# Sequential edits to a nanobody against archaeal NusA

The target was the probable transcription termination protein NusA from Archaea.

Target sequence: MKQKVFFNSETLKTMSLFEKVTRSRLKDCFEDNNNLLIFVVDSGELKKAVGKAAANVKKLETMLKRKIRIIEYHDNITRFIKSLIFPMKVADIEIGTYDQMSSEEKAEAIITIIPQDHKTRGLIIGRNASNLRNYEFIVKKYFPIRELKVQ

Starting binder, a nanobody (VHH) numbered sequentially along the chain: QVQLQESGGGLVQPGGSLRLSCAASGRTFRDILVGWFRQAPGKGREFVASIVTVLNIIDYTDSVKGRFTISRDNAKNTMYLQMNNLKPEDTATYYCARRLKWSLNNSESRYDHWGQGTQVTVSS

Folding the sequences together gives this model.
Amino acid sequence: MKQKVFFNSETLKTMSLFEKVTRSRLKDCFEDNNNLLIFVVDSGELKKAVGKAAANVKKLETMLKRKIRIIEYHDNITRFIKSLIFPMKVADIEIGTYDQMSSEEKAEAIITIIPQDHKTRGLIIGRNASNLRNYEFIVKKYFPIRELKVQ
Amino acid sequence: QVQLQESGGGLVQPGGSLRLSCAASGRTFRDILVGWFRQAPGKGREFVASIVTVLNIIDYTDSVKGRFTISRDNAKNTMYLQMNNLKPEDTATYYCARRLKWSLNNSESRYDHWGQGTQVTVSS
């Protein structure tokens, strides 16, 4: 069952709790396609937000009684993708363009992740491409892409 | 068929500035990724800068960061390299080049079309 995000007092309390526990600036908070609670922090805030040995993540999961993920926003899409899939590593990220006659607001990019090895490829894609589609959902919130692919 | 033509090279004193242009002709290349390389005498070509306009991604080699600025005017099918605070080690033939896909790998082998080059000489 998919839970919708509301601008309500519970969402504000969750965001306030996150900032209190982590002392980090929160950019965004939403549920992904797998109902995982995602906290997006400003660039440079990830290590502080996660805490030593993921202490803040463990504390927040206990307090919220659900699994969470903290990710770091970057205005450079390749850094954002690397942060999103961390600790998995890639050999390359390719950016192509979708050939389109109309122009300005419909500039769309096709992003292809080149995994470091076959094991990493499988982890990025996930069962029935569920992980890949979820990464694509998250990337599309911030970048004008048409598709995220893994080679 | 894309044709690339560089211009704007010349002789300049250390600390000076130049603006290089790379004009493309043939096909509209609004979606074509272009970059700058340079080759000093006796050396191989080295990556200088690239731009992916659709995602506003700009990359520079470390030695030019803060001094060079790449930009693109899609209406004129022209890419620019503004070079400030030029140093003698910037002396080289500068090439614009194109590739159909950008990647983290800036190797010259990923570029499939090259201009003829424009000379930049930084000398007192």

All structures and outcomes here were computed, not measured: each edit was judged by how a structure prediction model rated the interface with and without it.

1. Round 1 tested W102Y, in the binder's CDR3. The variant was set against the starting design, and its predicted binding to the target was superior. W102 had packed on target residues T78 and I95 and paired backbone to backbone with I95. Y102 kept the pairing and the packing on I95 but lost T78, and the binder's V54 lost its packing on the target's T97. The contacts therefore do not explain the gain, though tyrosine is a smaller aromatic that still suits I95. W102Y was carried forward.

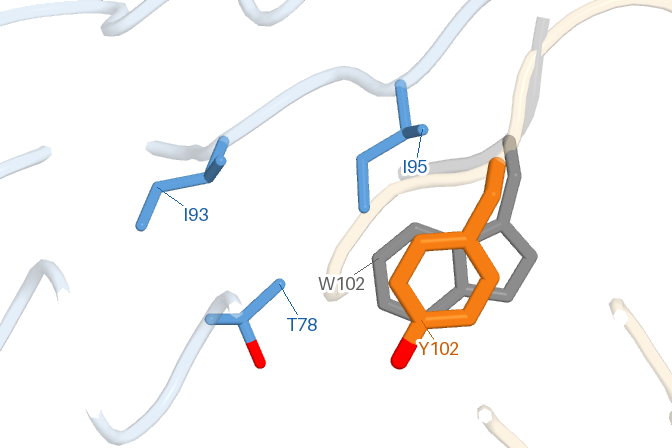
Close-up of W102Y, with the old side chain in gray, the new one in orange and target residues T78, I93 and I95 in blue. These views use one predicted model apiece and draw its polar contacts as dashes; the text counts only contacts that most of the models share.

2. Round 2 tested Y102R at the same CDR3 position. With this edit the binder became, by prediction, a much weaker one. Y102 had packed on the target's I95 and paired with its backbone; R102 could not be placed with any confidence, so no new contacts can be described. A likely reason is that a charged, flexible side chain is a poor substitute for an aromatic ring beside a hydrophobic isoleucine. The running best kept Y102.

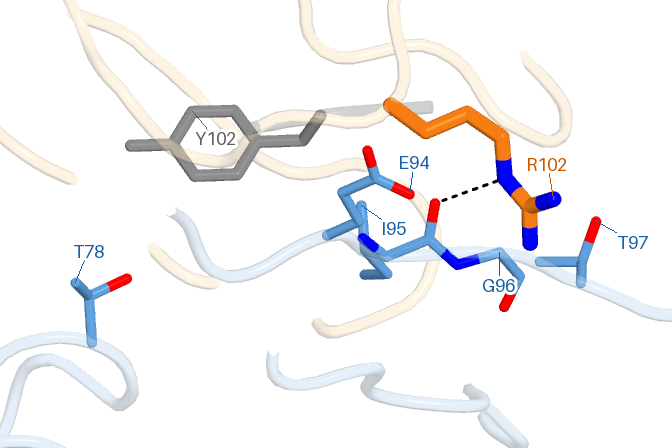
Close-up of Y102R, with target residues T78, E94, I95, G96 and T97.

3. Round 3 tested L55H, in CDR2. The variant was predicted to bind about on par with the running best. L55 had packed on the target's I95, A109 and P144; H55 kept A109 and P144 but lost I95. The modelled pose also shifted, with the binder's L104 gaining packing on the target's K82 and its S103 losing packing on E94. Holding on to part of the hydrophobic patch may be why so little changed. The edit was not adopted.

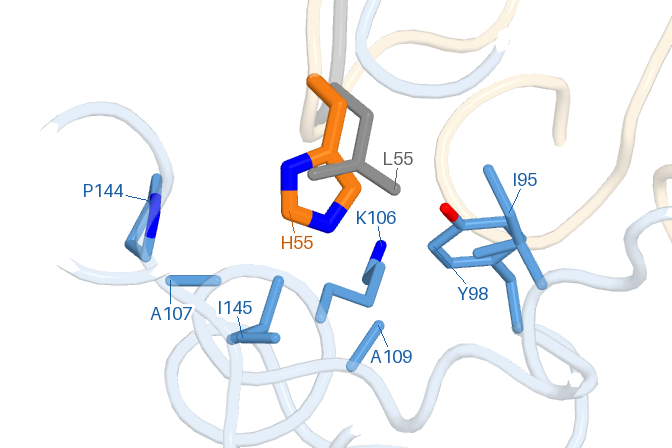
Close-up of L55H, with target residues I95, Y98, K106, A107, A109, P144 and I145.

4. Round 4 tested L104S and R110L together, both in CDR3. The double variant was expected to underperform the running best in binding the target. L104 had packed on the target's T78, D92 and I93, and its backbone had hydrogen-bonded to D92; S104 only grazed D92. R110 had made slight contact with D92, and L110 made no steady contact. The binder's S103 also lost its hydrogen bond to D92 and its packing on E94. Losing a positive charge near acidic D92 may have contributed, but the two edits were not separated. Neither was kept.

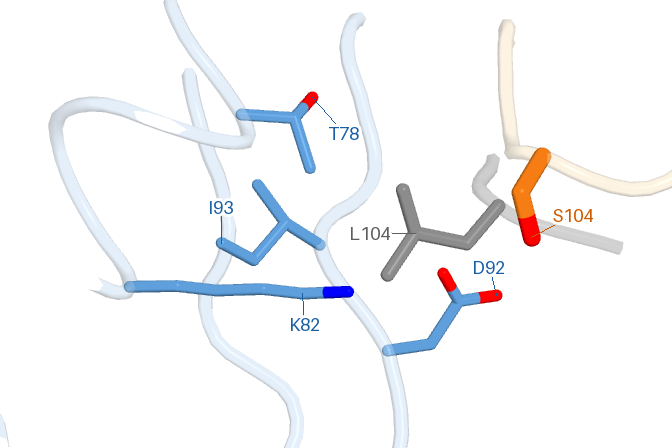
Close-up of L104S, with target residues T78, K82, D92 and I93.

5. Round 5 tested K101Y and L104H together, neighbors in the CDR3 stretch that meets the target's strand residues. Versus the running best, this variant was probably much the weaker binder, according to the model. K101 had touched the target's E94, I95 and G96 only lightly, while L104 had packed on T78, D92 and I93 and hydrogen-bonded to D92 through its backbone. Neither replacement settled into a reliable position. Giving up lysine's positive charge near E94 may have hurt, but the pair cannot be untangled. Both edits were dropped.

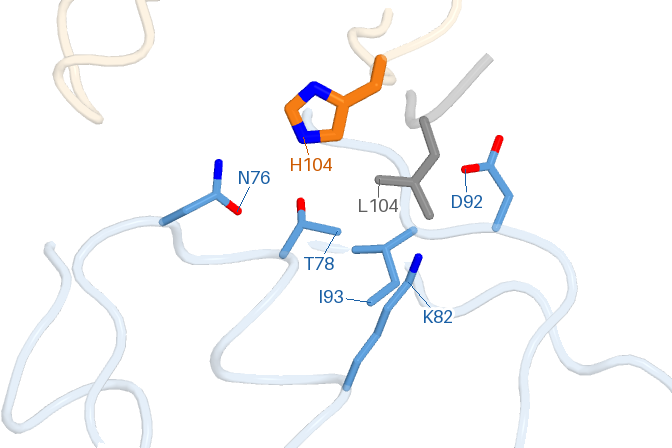
Close-up of L104H, with target residues N76, T78, K82, D92 and I93.

6. Round 6 tested L104Y alone. Set against the running best, the variant was predicted to be far inferior. The leucine's packing on the target's T78, D92 and I93, and the backbone hydrogen bond to D92, gave way to a tyrosine whose placement was uncertain. Here a single edit accounted for the whole loss. The likeliest reason is size, since tyrosine is considerably bulkier than leucine. L104 stayed in the running best.

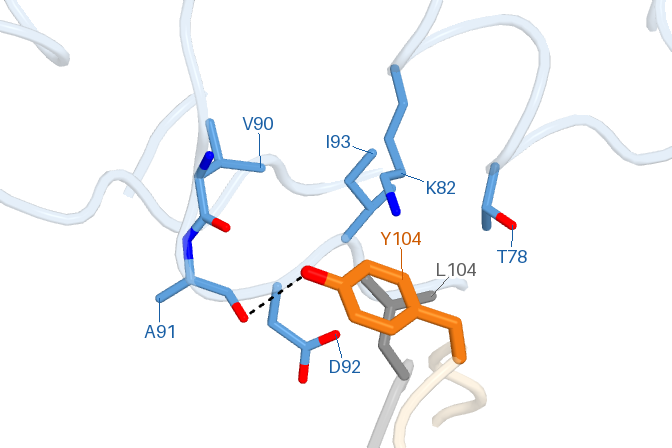
Close-up of L104Y, with target residues T78, K82, V90, A91, D92 and I93.

7. Round 7 combined D31L and V34H in CDR1, L55F in CDR2 and L104S in CDR3. Once they were introduced together, the binder became, by prediction, a tighter one. D31 had sat near the target's D99, a like charge; L31 made no steady contact, and position 34 had none before or after. F55 packed on the target's I77, I95, A109, F143, P144 and I145 and paired with the backbone of I77, a much broader set than L55 had reached. S104 gave up the leucine's packing but hydrogen-bonded to D92 through both backbone and side chain. The binder's V54 gained P144 and its N56 gained D75, while S103 lost its contacts with D92 and E94. The larger aromatic at 55 plausibly helped, but this round could not isolate it. All four edits were carried forward.

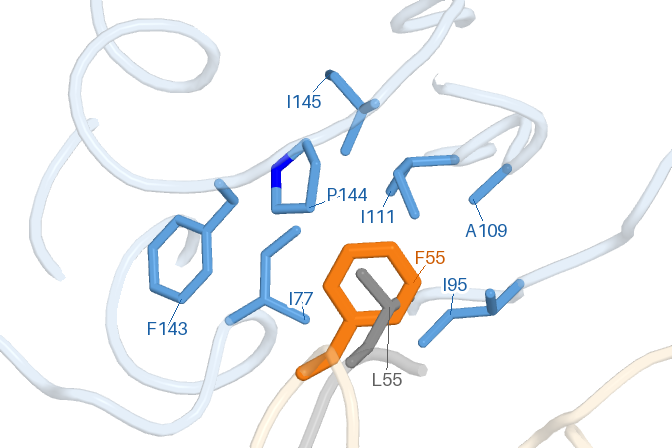
Close-up of L55F, with target residues I77, I95, A109, I111, F143, P144 and I145.

8. Round 8 tested L100R, in CDR3. The model put this variant roughly on par with the running best. L100 had only brushed the target's I95, G96 and T97; R100 formed a salt bridge with D99 and paired backbone to backbone with T97. Opposite charges make the salt bridge reasonable, yet these added contacts brought no clear predicted benefit, and the contacts do not show why. L100 was retained.

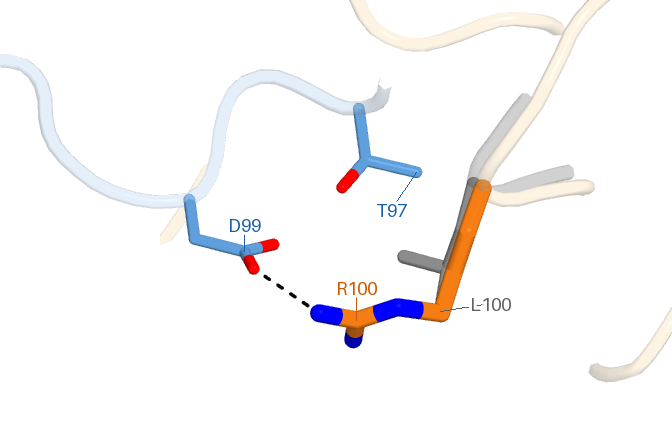
Close-up of L100R, with target residues T97 and D99.

9. Round 9 tested F55L and L100R together. This double variant was predicted to underperform the running best in binding the target. L55 kept packing on the target's I95, A109 and P144 but lost I77, F143, I145 and the backbone pairing with I77. R100 made only the light contacts L100 had made, and the binder's N56 lost its packing on D75. Because L100R alone had changed little, the loss points mainly to position 55, where leucine is smaller than phenylalanine and covers less hydrophobic surface. The running best kept F55 and L100.

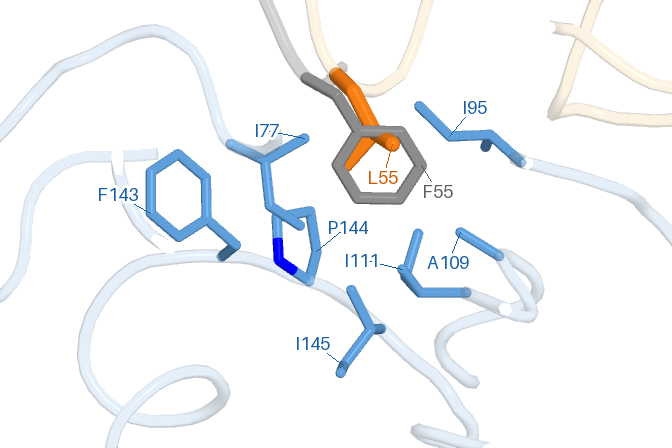
Close-up of F55L, with target residues I77, I95, A109, I111, F143, P144 and I145.

10. Round 10 tested L33V, in CDR1. Versus the running best, the variant was probably the stronger binder, by the model's estimate. L33 had packed on the target's T97, whereas V33 made no steady contact. Nearby, the binder's L31 gained packing on I95 and G96, while V54 lost P144 and F55 lost its backbone pairing with I77. The smaller valine may have left room for L31 to settle, though the mixed contacts do not settle the matter. L33V was carried forward.

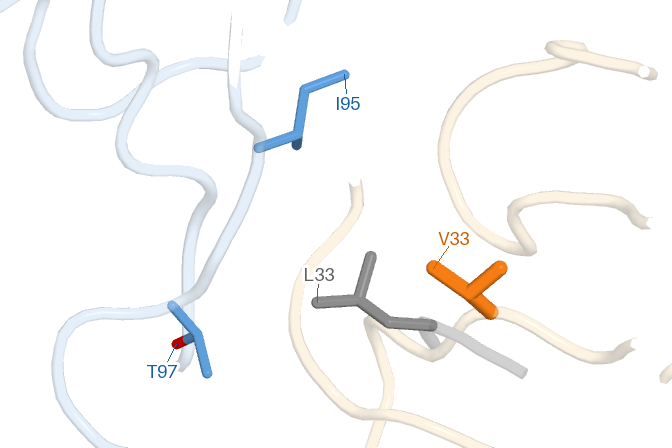
Close-up of L33V, with target residues I95 and T97.

11. Round 11 tested N56D, in CDR2. Set against the running best, its predicted binding was indistinguishable. Neither N56 nor D56 made steady contact with the target in these models, which fits the absence of any clear effect. N56 was kept.

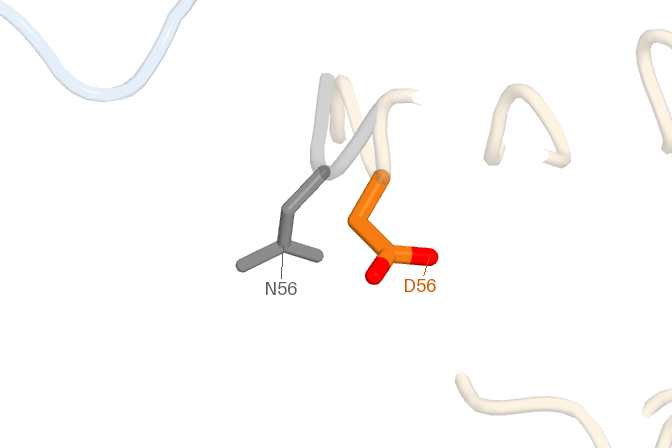
Close-up of N56D, with no target residue close enough to be drawn.

12. Round 12 tested R30G, in CDR1. With the edit in place, the binder became neither a tighter nor a weaker one, as far as the model could tell. R30 had packed on the target's E105, and G30, with no side chain to offer, only grazed T97. The binder's F29 gained packing on E104 and F55 regained its backbone pairing with I77, while L31 lost G96. Those gains may have offset the loss. R30 was retained.

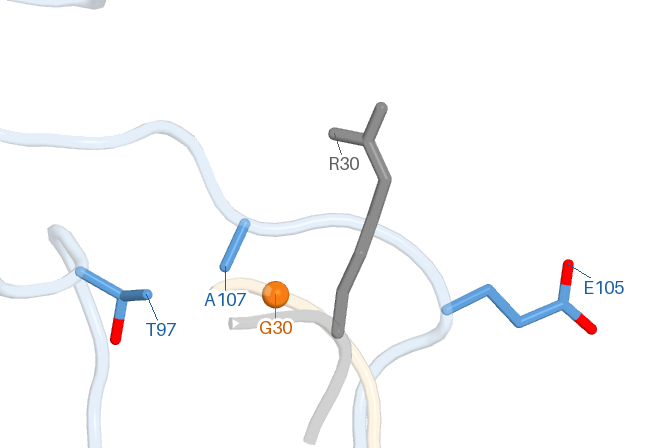
Close-up of R30G, with target residues T97, E105 and A107.

13. Round 13 tested F29S, also in CDR1. The variant was predicted to be about on par with the running best. F29 had packed on the target's M101 and S102, and the small, polar S29 made no steady contact. The predicted cost was negligible, which suggests that this packing contributed little. F29 was kept.

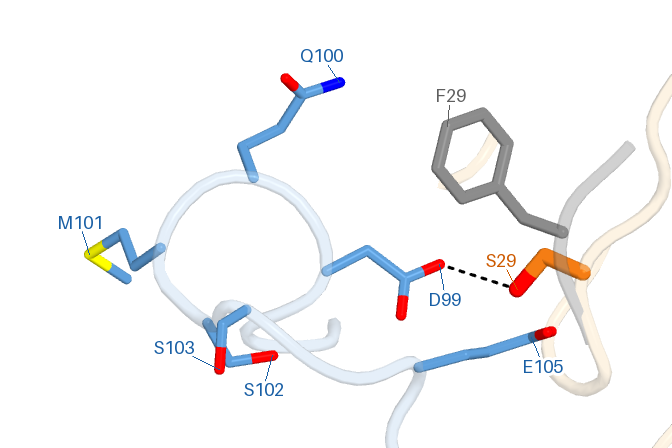
Close-up of F29S, with target residues D99, Q100, M101, S102, S103 and E105.

14. Round 14 tested V52L and V54I together, both in CDR2. This variant was predicted to outperform the running best in binding the target. V52 had made no steady contact, while L52 packed on the target's I95; V54 had only touched P144, while I54 packed on it. The binder's F29 gained E104 and A107, and L31 moved from I95, G96 and T97 to A107. Slightly larger hydrophobic side chains probably filled the interface better, but the two edits were not tested apart. Both were carried forward.

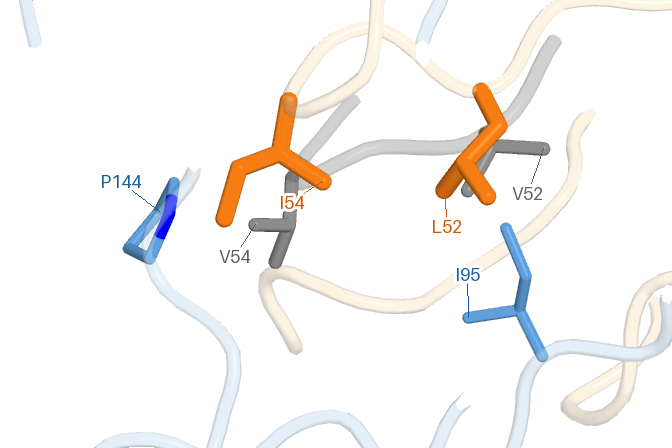
Close-up of V54I and V52L, with target residues I95 and P144.

15. Round 15 tested R30K in CDR1 with S103T in CDR3. Versus the running best, the pair probably made an equally good binder, by prediction. The side chain of R30 had hydrogen-bonded to the backbone of the target's A107; K30 lost that bond and lightly touched E104, E105 and A107. S103 had grazed D92, I93 and E94, while T103 packed on E94. The binder's F29 lost A107. Both swaps were chemically conservative, which may be why little changed. Neither was adopted.

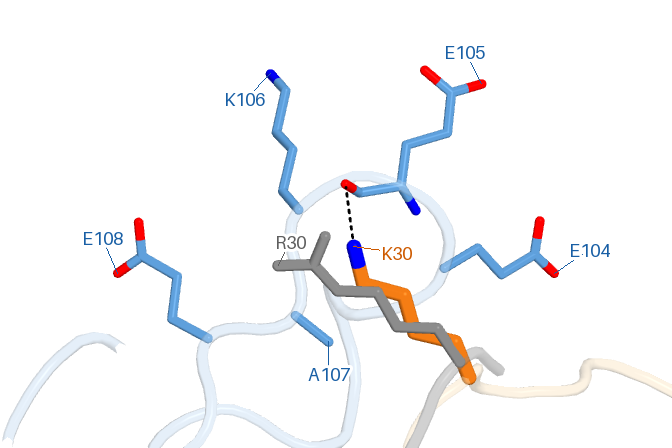
Close-up of R30K, with target residues E104, E105, K106, A107 and E108.

The best design overall was the one reached in round 14, predicted to bind far better than the start. It carries D31L, L33V, V34H, V52L, V54I, L55F, W102Y and L104S.

Final binder: QVQLQESGGGLVQPGGSLRLSCAASGRTFRLIVHGWFRQAPGKGREFVASILTIFNIIDYTDSVKGRFTISRDNAKNTMYLQMNNLKPEDTATYYCARRLKYSSNNSESRYDHWGQGTQVTVSS

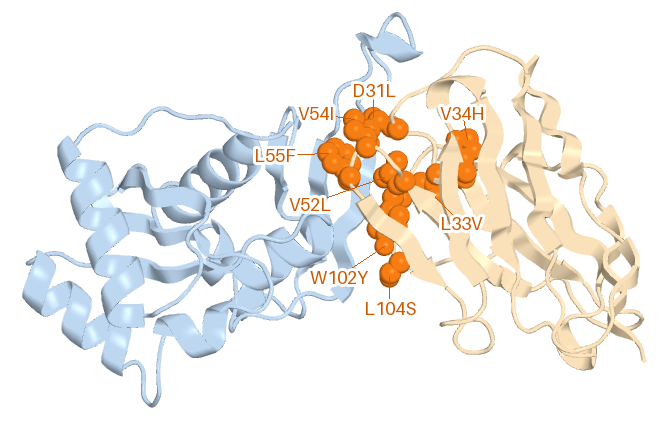
The whole final complex, with the target in pale blue, the binder in pale orange and the side chains that differ from the start as orange spheres.

The predictions favor a binder that covers this target's hydrophobic patch and respects the acidic residues around it. Position 55 carries much of the interface and favors a large aromatic: phenylalanine reaches I77, I95, A109, F143, P144 and I145, and returning to leucine was probably costly. Beside it, leucine at 52 and isoleucine at 54 suit I95 and P144, though they were tested only as a pair. Position 102 favors tyrosine over tryptophan against I95, and arginine there is best avoided.

Position 104, facing D92, is sensitive. Tyrosine alone was predicted to be very damaging, and histidine fared badly alongside K101Y. Serine appears in the best design, where it hydrogen-bonds to D92, but it did poorly alongside R110L, so its own value is unproven. Keeping the lysine at 101 is reasonable, since it forms a salt bridge with the target's E94 in the final model. Leucine at 31 removes a like charge near D99, with its separate effect unknown, and valine at 33 was favored even without touching the target. Positions 29, 30, 56 and 100 tolerated the changes tried, so they look like less pressing places to seek gains.